The target was a host attachment protein from Gammaproteobacteria, possibly one domain of it: MSNQWIVVSDAARARLFSRDAEHKLTLVDTLKHNESEAHEGDLRTGGKGEIHDSGGSGQHQADPQTTTSEKHADIFAKQVTDRLKSGLNDDAFKELVIVADPSFLGRLRDHMDNPLRDTVRKTLDKNWAQHDQQQIEKQLDNQL

Our starting binder was an antibody Fv, numbered sequentially along each chain: VH: QVQLQESGPGLVAPSQSLSITCTVSGFSLTSYGVNWVRQPPGKGLEWLGMIGTGGSTLYNSALKSRLSISKDNSKSQVFLKMNSLHTDDTARYYCARDEYDSFGYWGQGTTLTVSS VL: DIVLTQSPASLSASVGETVTITCRASGNAQIFLAWYQQKQGKSPQLLVYSASRLADGVPSRFSGSGSGTQYSLKINSLQPEDFGSYYCQHLFFGLATFGGGTKLEIK

Predicted complex (target, then binder):
Amino acid sequence: MSNQWIVVSDAARARLFSRDAEHKLTLVDTLKHNESEAHEGDLRTGGKGEIHDSGGSGQHQADPQTTTSEKHADIFAKQVTDRLKSGLNDDAFKELVIVADPSFLGRLRDHMDNPLRDTVRKTLDKNWAQHDQQQIEKQLDNQL
Amino acid sequence: QVQLQESGPGLVAPSQSLSITCTVSGFSLTSYGVNWVRQPPGKGLEWLGMIGTGGSTLYNSALKSRLSISKDNSKSQVFLKMNSLHTDDTARYYCARDEYDSFGYWGQGTTLTVSS
Amino acid sequence: DIVLTQSPASLSASVGETVTITCRASGNAQIFLAWYQQKQGKSPQLLVYSASRLADGVPSRFSGSGSGTQYSLKINSLQPEDFGSYYCQHLFFGLATFGGGTKLEIK
């Protein structure tokens, strides 16, 4: 029985887990950035739900690429928050823990309504987006 | 022993840019984020922004257009830049370590005066 | 964004008195509220985090409480070293907001 969901996310992928009383994770959903909703065509080499801009491409030009990268991050943040809101409406969780970097956490917050924000019990600035589920389980025992 | 220490120019003219350095010791910038806070003379604390362990940033929305925070992990330094200074930017500037639920360690602060 | 309103803005009290400082949040701040003490000419120092947990080394005469939109810092039996300014802080999703401060002065 679980009252808690764990979101492990970056701007390209989010994994949603339920966490039971024995601290075991069950994968509930995986979200990837939907490139069909992207504009400007700057994701032409990427797989679906991936962000392929190199460290320099986020600032290639003063305005257009910065705006495009921010827009893709905002689109994905809304996708993640919409999925979390659906879970809340289905009573799938009472508490939420979010693992993401500060910039993406800020974008998630901006898309949440108050009932969803009120479920968040902790945020963690950890780069666990590439960790497997067992690594995340172990690290959460140290953090929660 | 965790320490943070700010250093900056002290006095700058209006319309110029500010650059302040936070030098940290006793912890790694890959393990903890760092926040910037300022305090005008006789007034309260104002959060400016932060830089996370992975280098992403978050800013006070009222100041975002003028702020840039960056870091050099190998030098244990965090940098605050602020453009288009006004006399209202006169304040003591602090850096503080992010504890996820509080700011547990603060530097001594460095005073910036913006004056002709 | 949550706005924090502290009251009172200033307070005079005598050594040995018990005082309470309040912090009102414009929305539900949950447990994400901290308190700092700043003595004249010094950096702020953490007193309370997660609404009610004392930071290491903070005397037990300090206590924090509250939930939702109403939070308090209580100082039992004031000592001479307790005079200074006090700030509440909301820290959530990496965003920090400070209250306007309360100056506690010797009567």
């Amino acid at each position: 029985m679980s009252n808690q969901w764990i979101v492990v996310s970056d701007a390209a992928r989010a994994r949603l887990f339920s966490r039971d009383a024995e601290h075991k994770l069950t994968l509930v959903d995986t979200l990837k950035h939907n490139e069909s909703e992207a504009h400007e065509g700057d994701l032409r080499t990427g797989g679906k739900g991936e962000i392929h801009d190199s460290g320099g491409s986020g600032q290639h030009q003063a305005d257009p690429q910065t705006t495009t990268s921010e827009k893709h991050a905002d689109i994905f943040a809304k996708q993640v928050t919409d999925r979390l809101k659906s879970g809340l409406n289905d009573d799938a969780f009472k508490e939420l823990v979010i693992v993401a970097d500060p910039s993406f956490l800020g974008r998630l917050r901006d898309h949440m309504d108050n009932p969803l924000r009120d479920t968040v019990r902790k945020t963690l600035d950890k780069n666990w987006a590439q960790h497997d589920q067992q690594q995340i389980e172990k690290q959460l025992d140290n953090q929660l | 022993q965790v320490q943070l220490q700010e250093s900056g120019p002290g006095l700058v003219a209006p319309s110029q840019s500010l650059s302040i350095t936070c030098t940290v010791s006793g912890f790694s910038l890959t393990s903890y984020g760092v926040n910037w806070v300022r305090q005008p003379p006789g007034k309260g604390l104002e959060w400016l922004g932060m830089i996370g362990t992975g280098g992403s940033t978050l800013y006070n929305s009222a100041l975002k257009s003028r702020l840039s925070i960056s870091k050099d992990n190998s030098k244990s330094q965090v940098f605050l830049k602020m453009n288009s200074l006004h006399t209202d930017d006169t304040a003591r500037y602090y850096c503080a370590r992010d504890e996820y639920d509080s700011f547990g360690y603060w530097g001594q602060g460095t005073t910036l005066t913006v004056s002709s | 964004d949550i706005v924090l309103t502290q009251s009172p803005a200033s307070l005079s009290a005598s050594v040995g008195e018990t005082v309470t400082i309040t912090c009102r949040a414009s929305g539900n701040a949950q447990i994400f509220l901290a308190w700092y003490q700043q003595k004249q000419g010094k950096s702020p120092q953490l007193l309370v985090y997660s609404a009610s947990r004392l930071a290491d080394g903070v005397p037990s005469r300090f206590s924090g409480s509250g939930s939702g939109t109403q939070y308090s810092l209580k100082i039992n039996s004031l000592q001479p070293e307790d005079f200074g300014s006090y700030y509440c802080q909301h820290l959530f999703f990496g965003l920090a907001t400070f209250g306007g401060g309360t100056k506690l002065e010797i009567k």

The site joined a mostly helical stretch of the target, Asp101 to Asp118, with an extended segment, Val120 to Lys126. Heavy Met50 rested on the target's Pro102, while heavy Thr53 and Ser56 hydrogen-bonded to its Asp125 and Asp101. Light Phe93 nestled among target Ile98, Leu105, Arg109, Met112, Val120 and Thr123. None of these binders was made or tested, so every structure and outcome is a computed prediction.

## Heavy 31 and 100

When we introduced heavy serine 31 to aspartate and heavy tyrosine 100 to tryptophan, what we saw was tighter predicted binding. The aspartate only brushed target Lys126. In CDR-H3, the tyrosine had grazed target Thr123, whereas tryptophan lay against Leu124 and Asp125. The broader ring may have helped, but the mutations came together, and both entered the parent sequence, our best design so far.

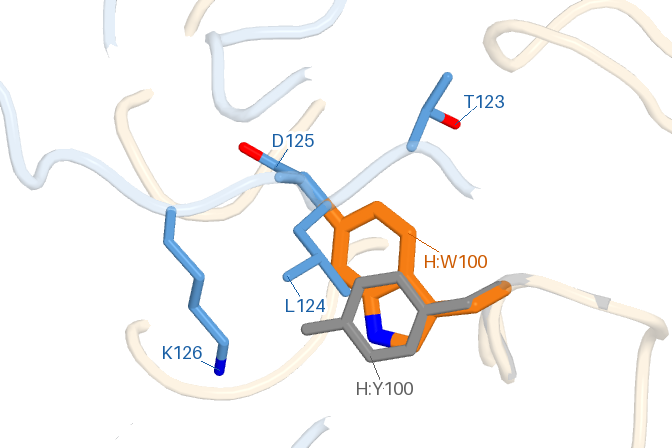
Heavy tyrosine 100 (gray) to tryptophan (orange), with target Thr123 to Lys126 (blue). The close-ups each come from a single predicted structure, whose polar contacts are dashed; the text goes by what most predictions agree on, which may be fewer bonds.

## Light 95

As a variant of the parent sequence, light leucine 95 to asparagine was a far weaker predicted binder. Leucine had leaned on target Arg109, which asparagine hardly reached. Arginine has a hydrocarbon stem, and losing nonpolar cover there probably outweighed a new hydrogen bond from light Gln30 to the target's Arg117 backbone.

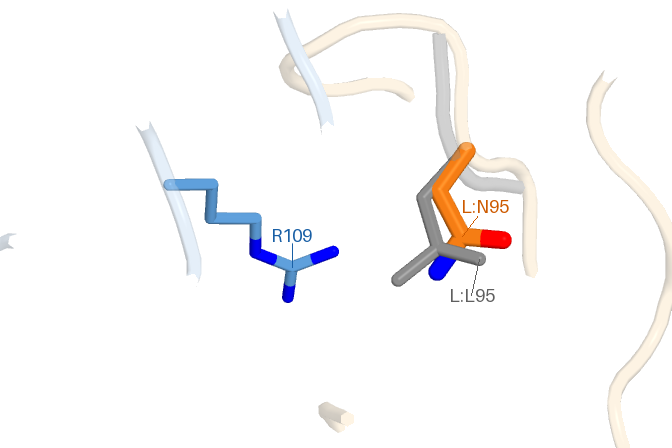
Light leucine 95 to asparagine, beside target Arg109.

## Heavy 57

Carrying heavy threonine 57 to alanine, the binder was predicted to bind much like the parent sequence. Only a glancing contact with target Ser103 disappeared, so the threonine seemed to contribute little. The parent stayed unchanged.

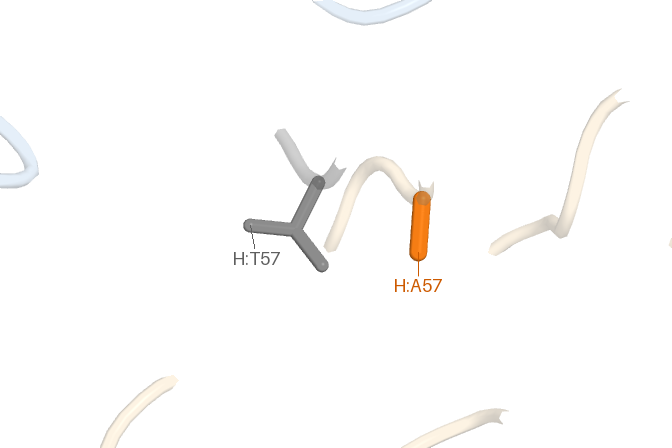
Heavy threonine 57 to alanine, with no target residue near enough to show.

## Heavy 50 and 58

With heavy methionine 50 to alanine and heavy leucine 58 to methionine, we saw much looser predicted binding. Heavy Met50 had covered target Pro102, while heavy Leu58 skimmed Pro102 and Gly106. This variant could not be placed reliably, so blaming an uncovered proline ring remained an inference.

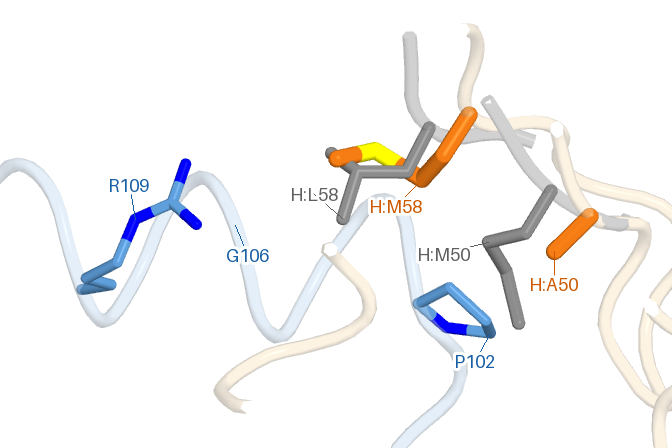
Heavy methionine 50 to alanine and leucine 58 to methionine, near target Pro102, Gly106 and Arg109.

## Heavy 100

Heavy tryptophan 100 to leucine made a weaker predicted binder than the parent sequence. Packing on target Leu124 and Asp125 dwindled to faint contact with those residues and Thr123. Being hydrophobic was apparently insufficient without the reach.

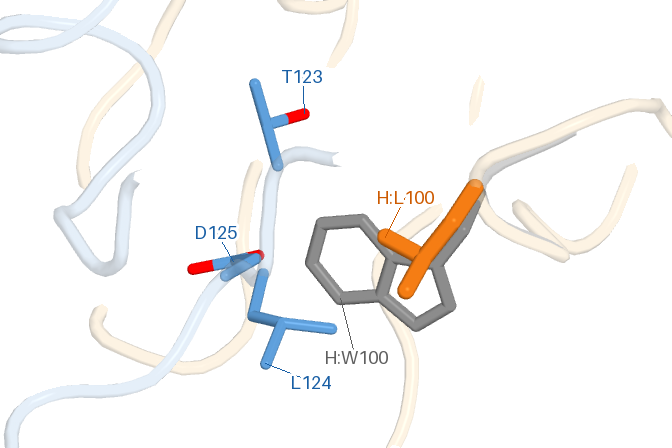
Heavy tryptophan 100 to leucine, with target Thr123, Leu124 and Asp125.

## Heavy 100 and light 93

Carrying heavy tryptophan 100 to lysine and light phenylalanine 93 to tryptophan, the binder was expected to bind far worse than the parent sequence. No dependable complex emerged. The target's largely nonpolar pocket around Leu105 and Met112 may have been too small for tryptophan, though the heavy chain also lost its ring against target Leu124.

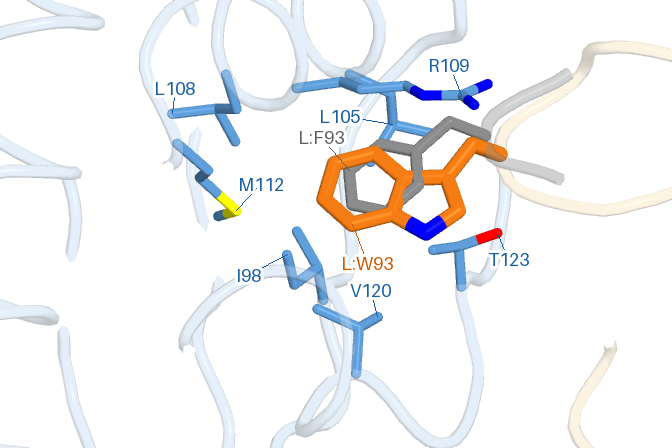
Light phenylalanine 93 to tryptophan, among target Ile98, Leu105, Met112 and Val120.

## Heavy 52

When we introduced heavy glycine 52 to tyrosine, predicted binding became much looser. Glycine had sat just within reach of target Pro102 and Asp125, and the variant found no convincing position. There was probably no room for a ring.

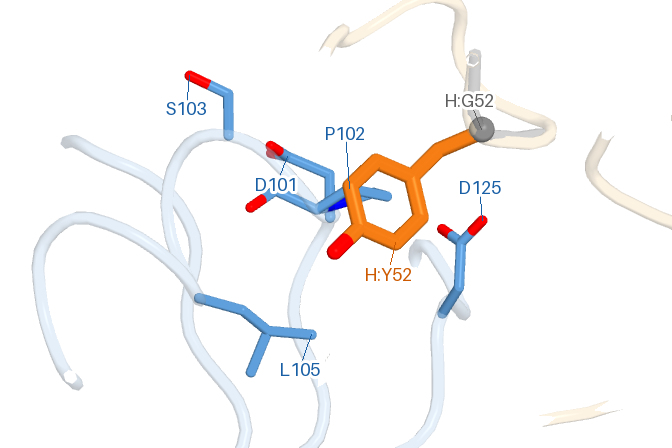
Heavy glycine 52 to tyrosine, overlaid on the earlier pose near target Pro102 and Asp125.

## Heavy 52, light 28 and 93

The variant combining heavy glycine 52 to lysine, light asparagine 28 to tyrosine and light phenylalanine 93 to lysine was a far weaker predicted binder. Its placement was uncertain, leaving three suspects: crowding near target Pro102, loss of the asparagine's hydrogen bond to target Asp118, and a charge in the nonpolar pocket.

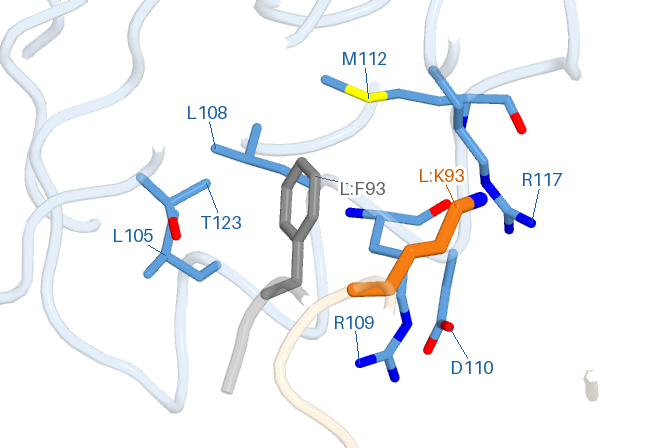
Light phenylalanine 93 to lysine, overlaid on the earlier pose near target Leu105, Arg109 and Met112.

## Light 32 and 93

With light phenylalanine 32 to isoleucine and light phenylalanine 93 to tyrosine, the binder was modelled as binding far worse than the parent sequence, with no trustworthy arrangement. The first ring had lain on target Arg121 and the second in the pocket. Burying a hydroxyl could have been costly, as could shrinking the cover on Arg121.

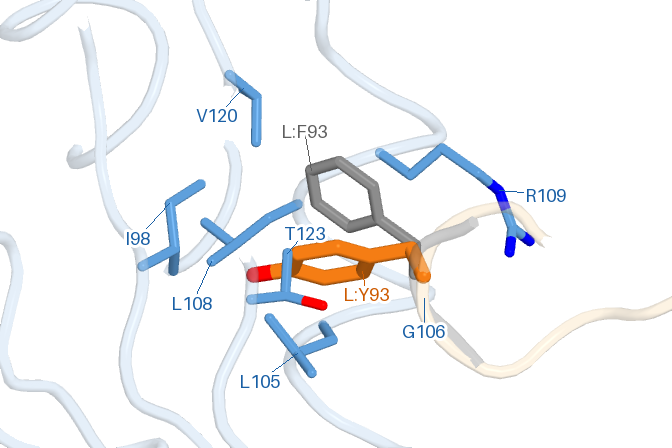
Light phenylalanine 93 to tyrosine, overlaid on the earlier pose near target Ile98, Leu105 and Val120.

## Heavy 58 and 100

On introducing heavy leucine 58 to aspartate and heavy tryptophan 100 to arginine, we saw far looser predicted binding. The old residues had sat by target Pro102 and Leu124. Now the antibody docked differently, its aspartate pairing with target Arg109 and Arg117, and its arginine with target Asp74 and Asp110, close to the like charge of Arg107. These salt bridges apparently could not replace the original fit.

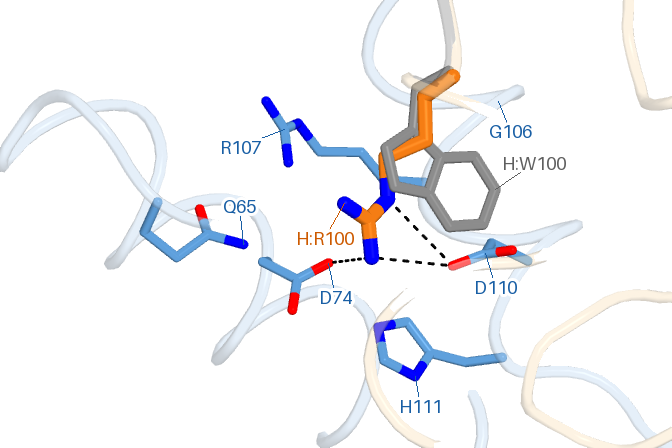
Heavy tryptophan 100 to arginine near target Asp74, Arg107 and Asp110, with the old binder overlaid on the new pose.

## Heavy 57, 58 and 100

Together, heavy threonine 57 to alanine, leucine 58 to isoleucine and tryptophan 100 to glutamine made a stronger predicted binder. Isoleucine settled onto target Pro102, which leucine had only skimmed. Glutamine kept the packing on target Leu124 and added a hydrogen bond to the Asp125 backbone, although heavy Ser56 lost its packing on target Ser103. Alanine had been neutral alone, so the other two were the likelier contributors. All three joined the parent sequence.

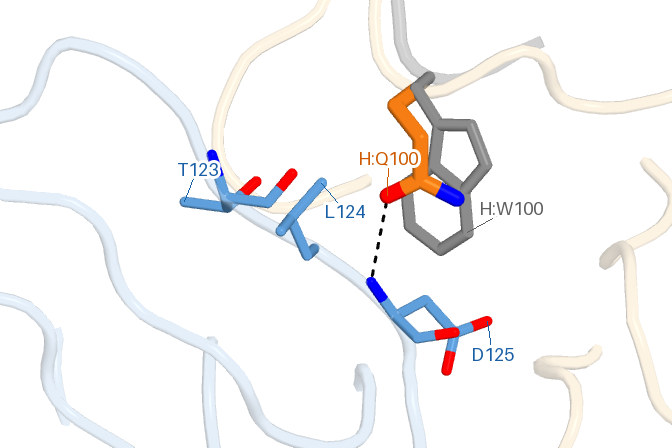
Heavy tryptophan 100 to glutamine, with target Thr123, Leu124 and Asp125.

## Heavy 52

Carrying heavy glycine 52 to methionine, the binder was predicted to bind far worse than the new parent sequence. It could not be docked with confidence, suggesting that even a flexible side chain overfilled the space by target Pro102 and Asp125.

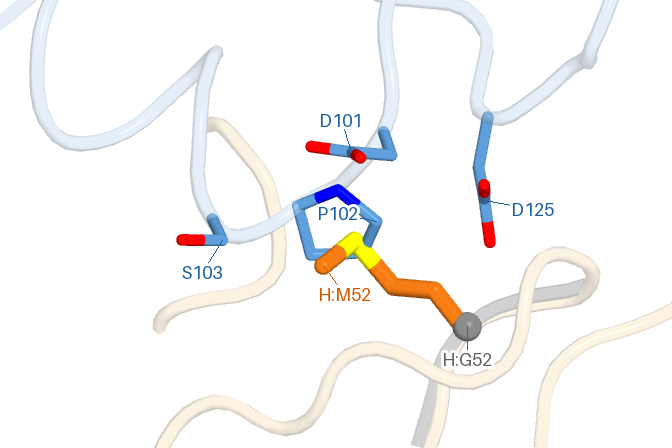
Heavy glycine 52 to methionine, overlaid on the earlier pose near target Pro102 and Asp125.

## Heavy 56 and 100

When we introduced heavy serine 56 to aspartate and heavy glutamine 100 to lysine, we saw looser predicted binding. Serine had hydrogen-bonded to the target's Ser103 backbone, whereas aspartate put a negative charge beside target Asp101. Lysine stayed on target Leu124 but traded the Asp125 backbone bond for one to Gln143. Repulsion, the lost backbone bonds or both could have been responsible.

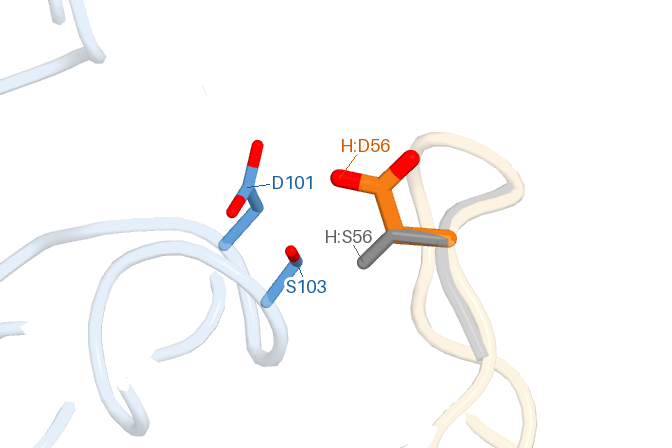
Heavy serine 56 to aspartate near target Asp101 and Ser103, with the old binder overlaid on the new pose.

## Light 92

As a variant of the parent sequence, light phenylalanine 92 to isoleucine was computed to be about as effective a binder. Packing moved from target Val120 to Lys122 and Thr123, and the backbone of light Phe93 gained a hydrogen bond to target Thr123. The trade seemed even, and phenylalanine stayed.

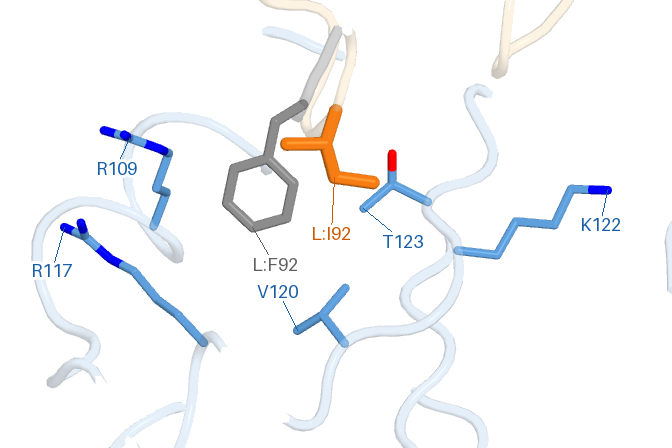
Light phenylalanine 92 to isoleucine, near target Val120, Lys122 and Thr123.

## Light 95

Carrying light leucine 95 to phenylalanine, the binder was predicted to bind better than the parent sequence. The ring kept the contact with target Arg109 and extended onto Gly106, while light Phe92 gained packing on target Arg117. Glycine leaves an open patch on a helix, which plausibly suited a flat ring. This mutation was kept.

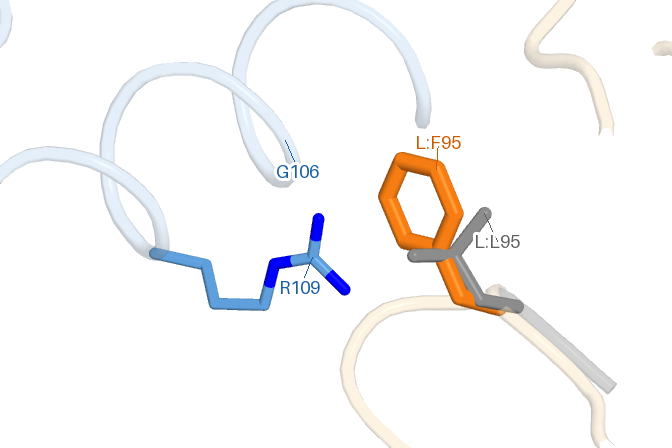
Light leucine 95 to phenylalanine, with target Gly106 and Arg109.

## Light 30 and 95

With light glutamine 30 to glutamate and light phenylalanine 95 to glutamate, we saw much looser predicted binding. Glutamine had hydrogen-bonded to the backbone of target Asp118 and Val120, and its replacement brought a like charge up to Asp118. Light Glu95 formed a salt bridge with target Arg109 in place of the ring's packing. Light Asn28 also lost its bond to target Asp118, and light Phe92 its contact with target Arg117. One ion pair apparently could not repay all that.

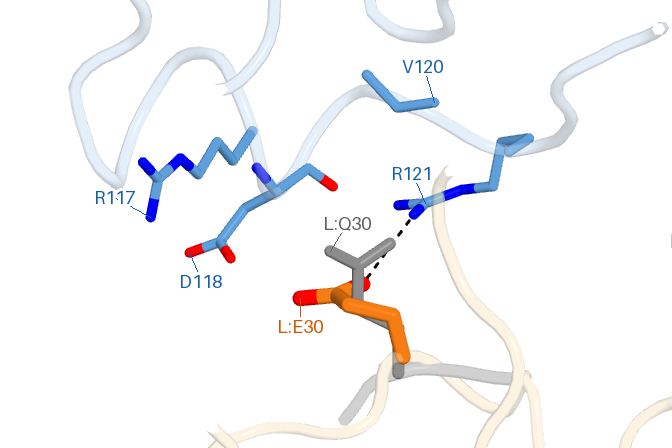
Light glutamine 30 to glutamate, near target Asp118 and Val120.

## Light 28 and 32

Light asparagine 28 to glutamine with light phenylalanine 32 to tryptophan gave a weaker predicted binder than the parent sequence. Tryptophan spread beyond target Arg121 onto Val120 and Lys122. However, light Gln28 did not keep the hydrogen bond to target Asp118, and light Gln30 lost its bond to that residue's backbone. Those bonds may have mattered more than the added packing.

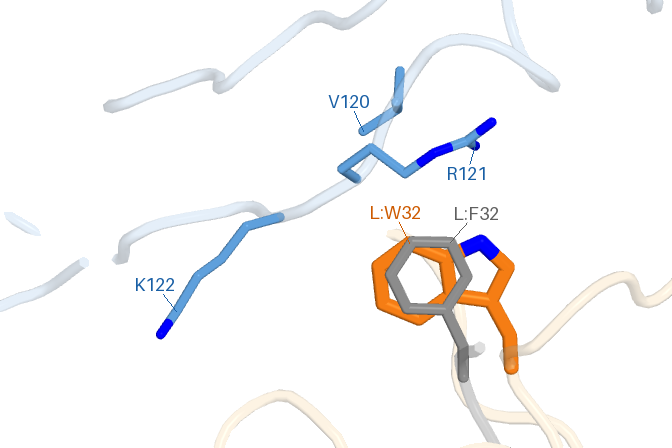
Light phenylalanine 32 to tryptophan, with target Val120, Arg121 and Lys122.

## What the target wanted

The best design carried heavy Asp31, Ala57, Ile58 and Gln100 with light Phe95: VH: QVQLQESGPGLVAPSQSLSITCTVSGFSLTDYGVNWVRQPPGKGLEWLGMIGTGGSAIYNSALKSRLSISKDNSKSQVFLKMNSLHTDDTARYYCARDEQDSFGYWGQGTTLTVSS VL: DIVLTQSPASLSASVGETVTITCRASGNAQIFLAWYQQKQGKSPQLLVYSASRLADGVPSRFSGSGSGTQYSLKINSLQPEDFGSYYCQHLFFGFATFGGGTKLEIK

It was predicted to bind far better than the starting antibody, through a confidently modelled interface.

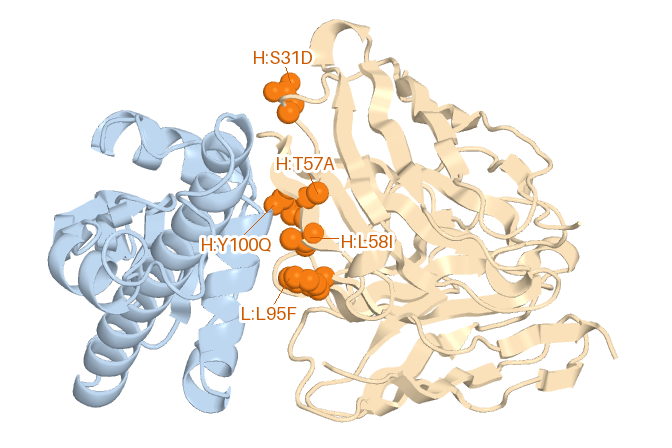
The final complex, with the target pale blue, the binder pale orange and the mutated side chains as orange spheres.

On the light chain, the predictions favored phenylalanine at 93 in the nonpolar pocket, although its replacements were never tried alone, and a ring at 95 over target Gly106 and Arg109. They favored keeping the neutral amides of light Asn28 and Gln30 by target Asp118, and light Phe32 on target Arg121. Light 92 accepted either phenylalanine or isoleucine.

On the heavy chain, they favored nonpolar Met50 and Ile58 around target Pro102, and at 100 a side chain able to lie along target Leu124 and reach Asp125. The small hydroxyl residues heavy Thr53 and Ser56 remained as partners for the target's aspartates.

The predictions argued against bulk at heavy 52, acidic residues beside target Asp101 or Asp118, and giving up close packing for salt bridges.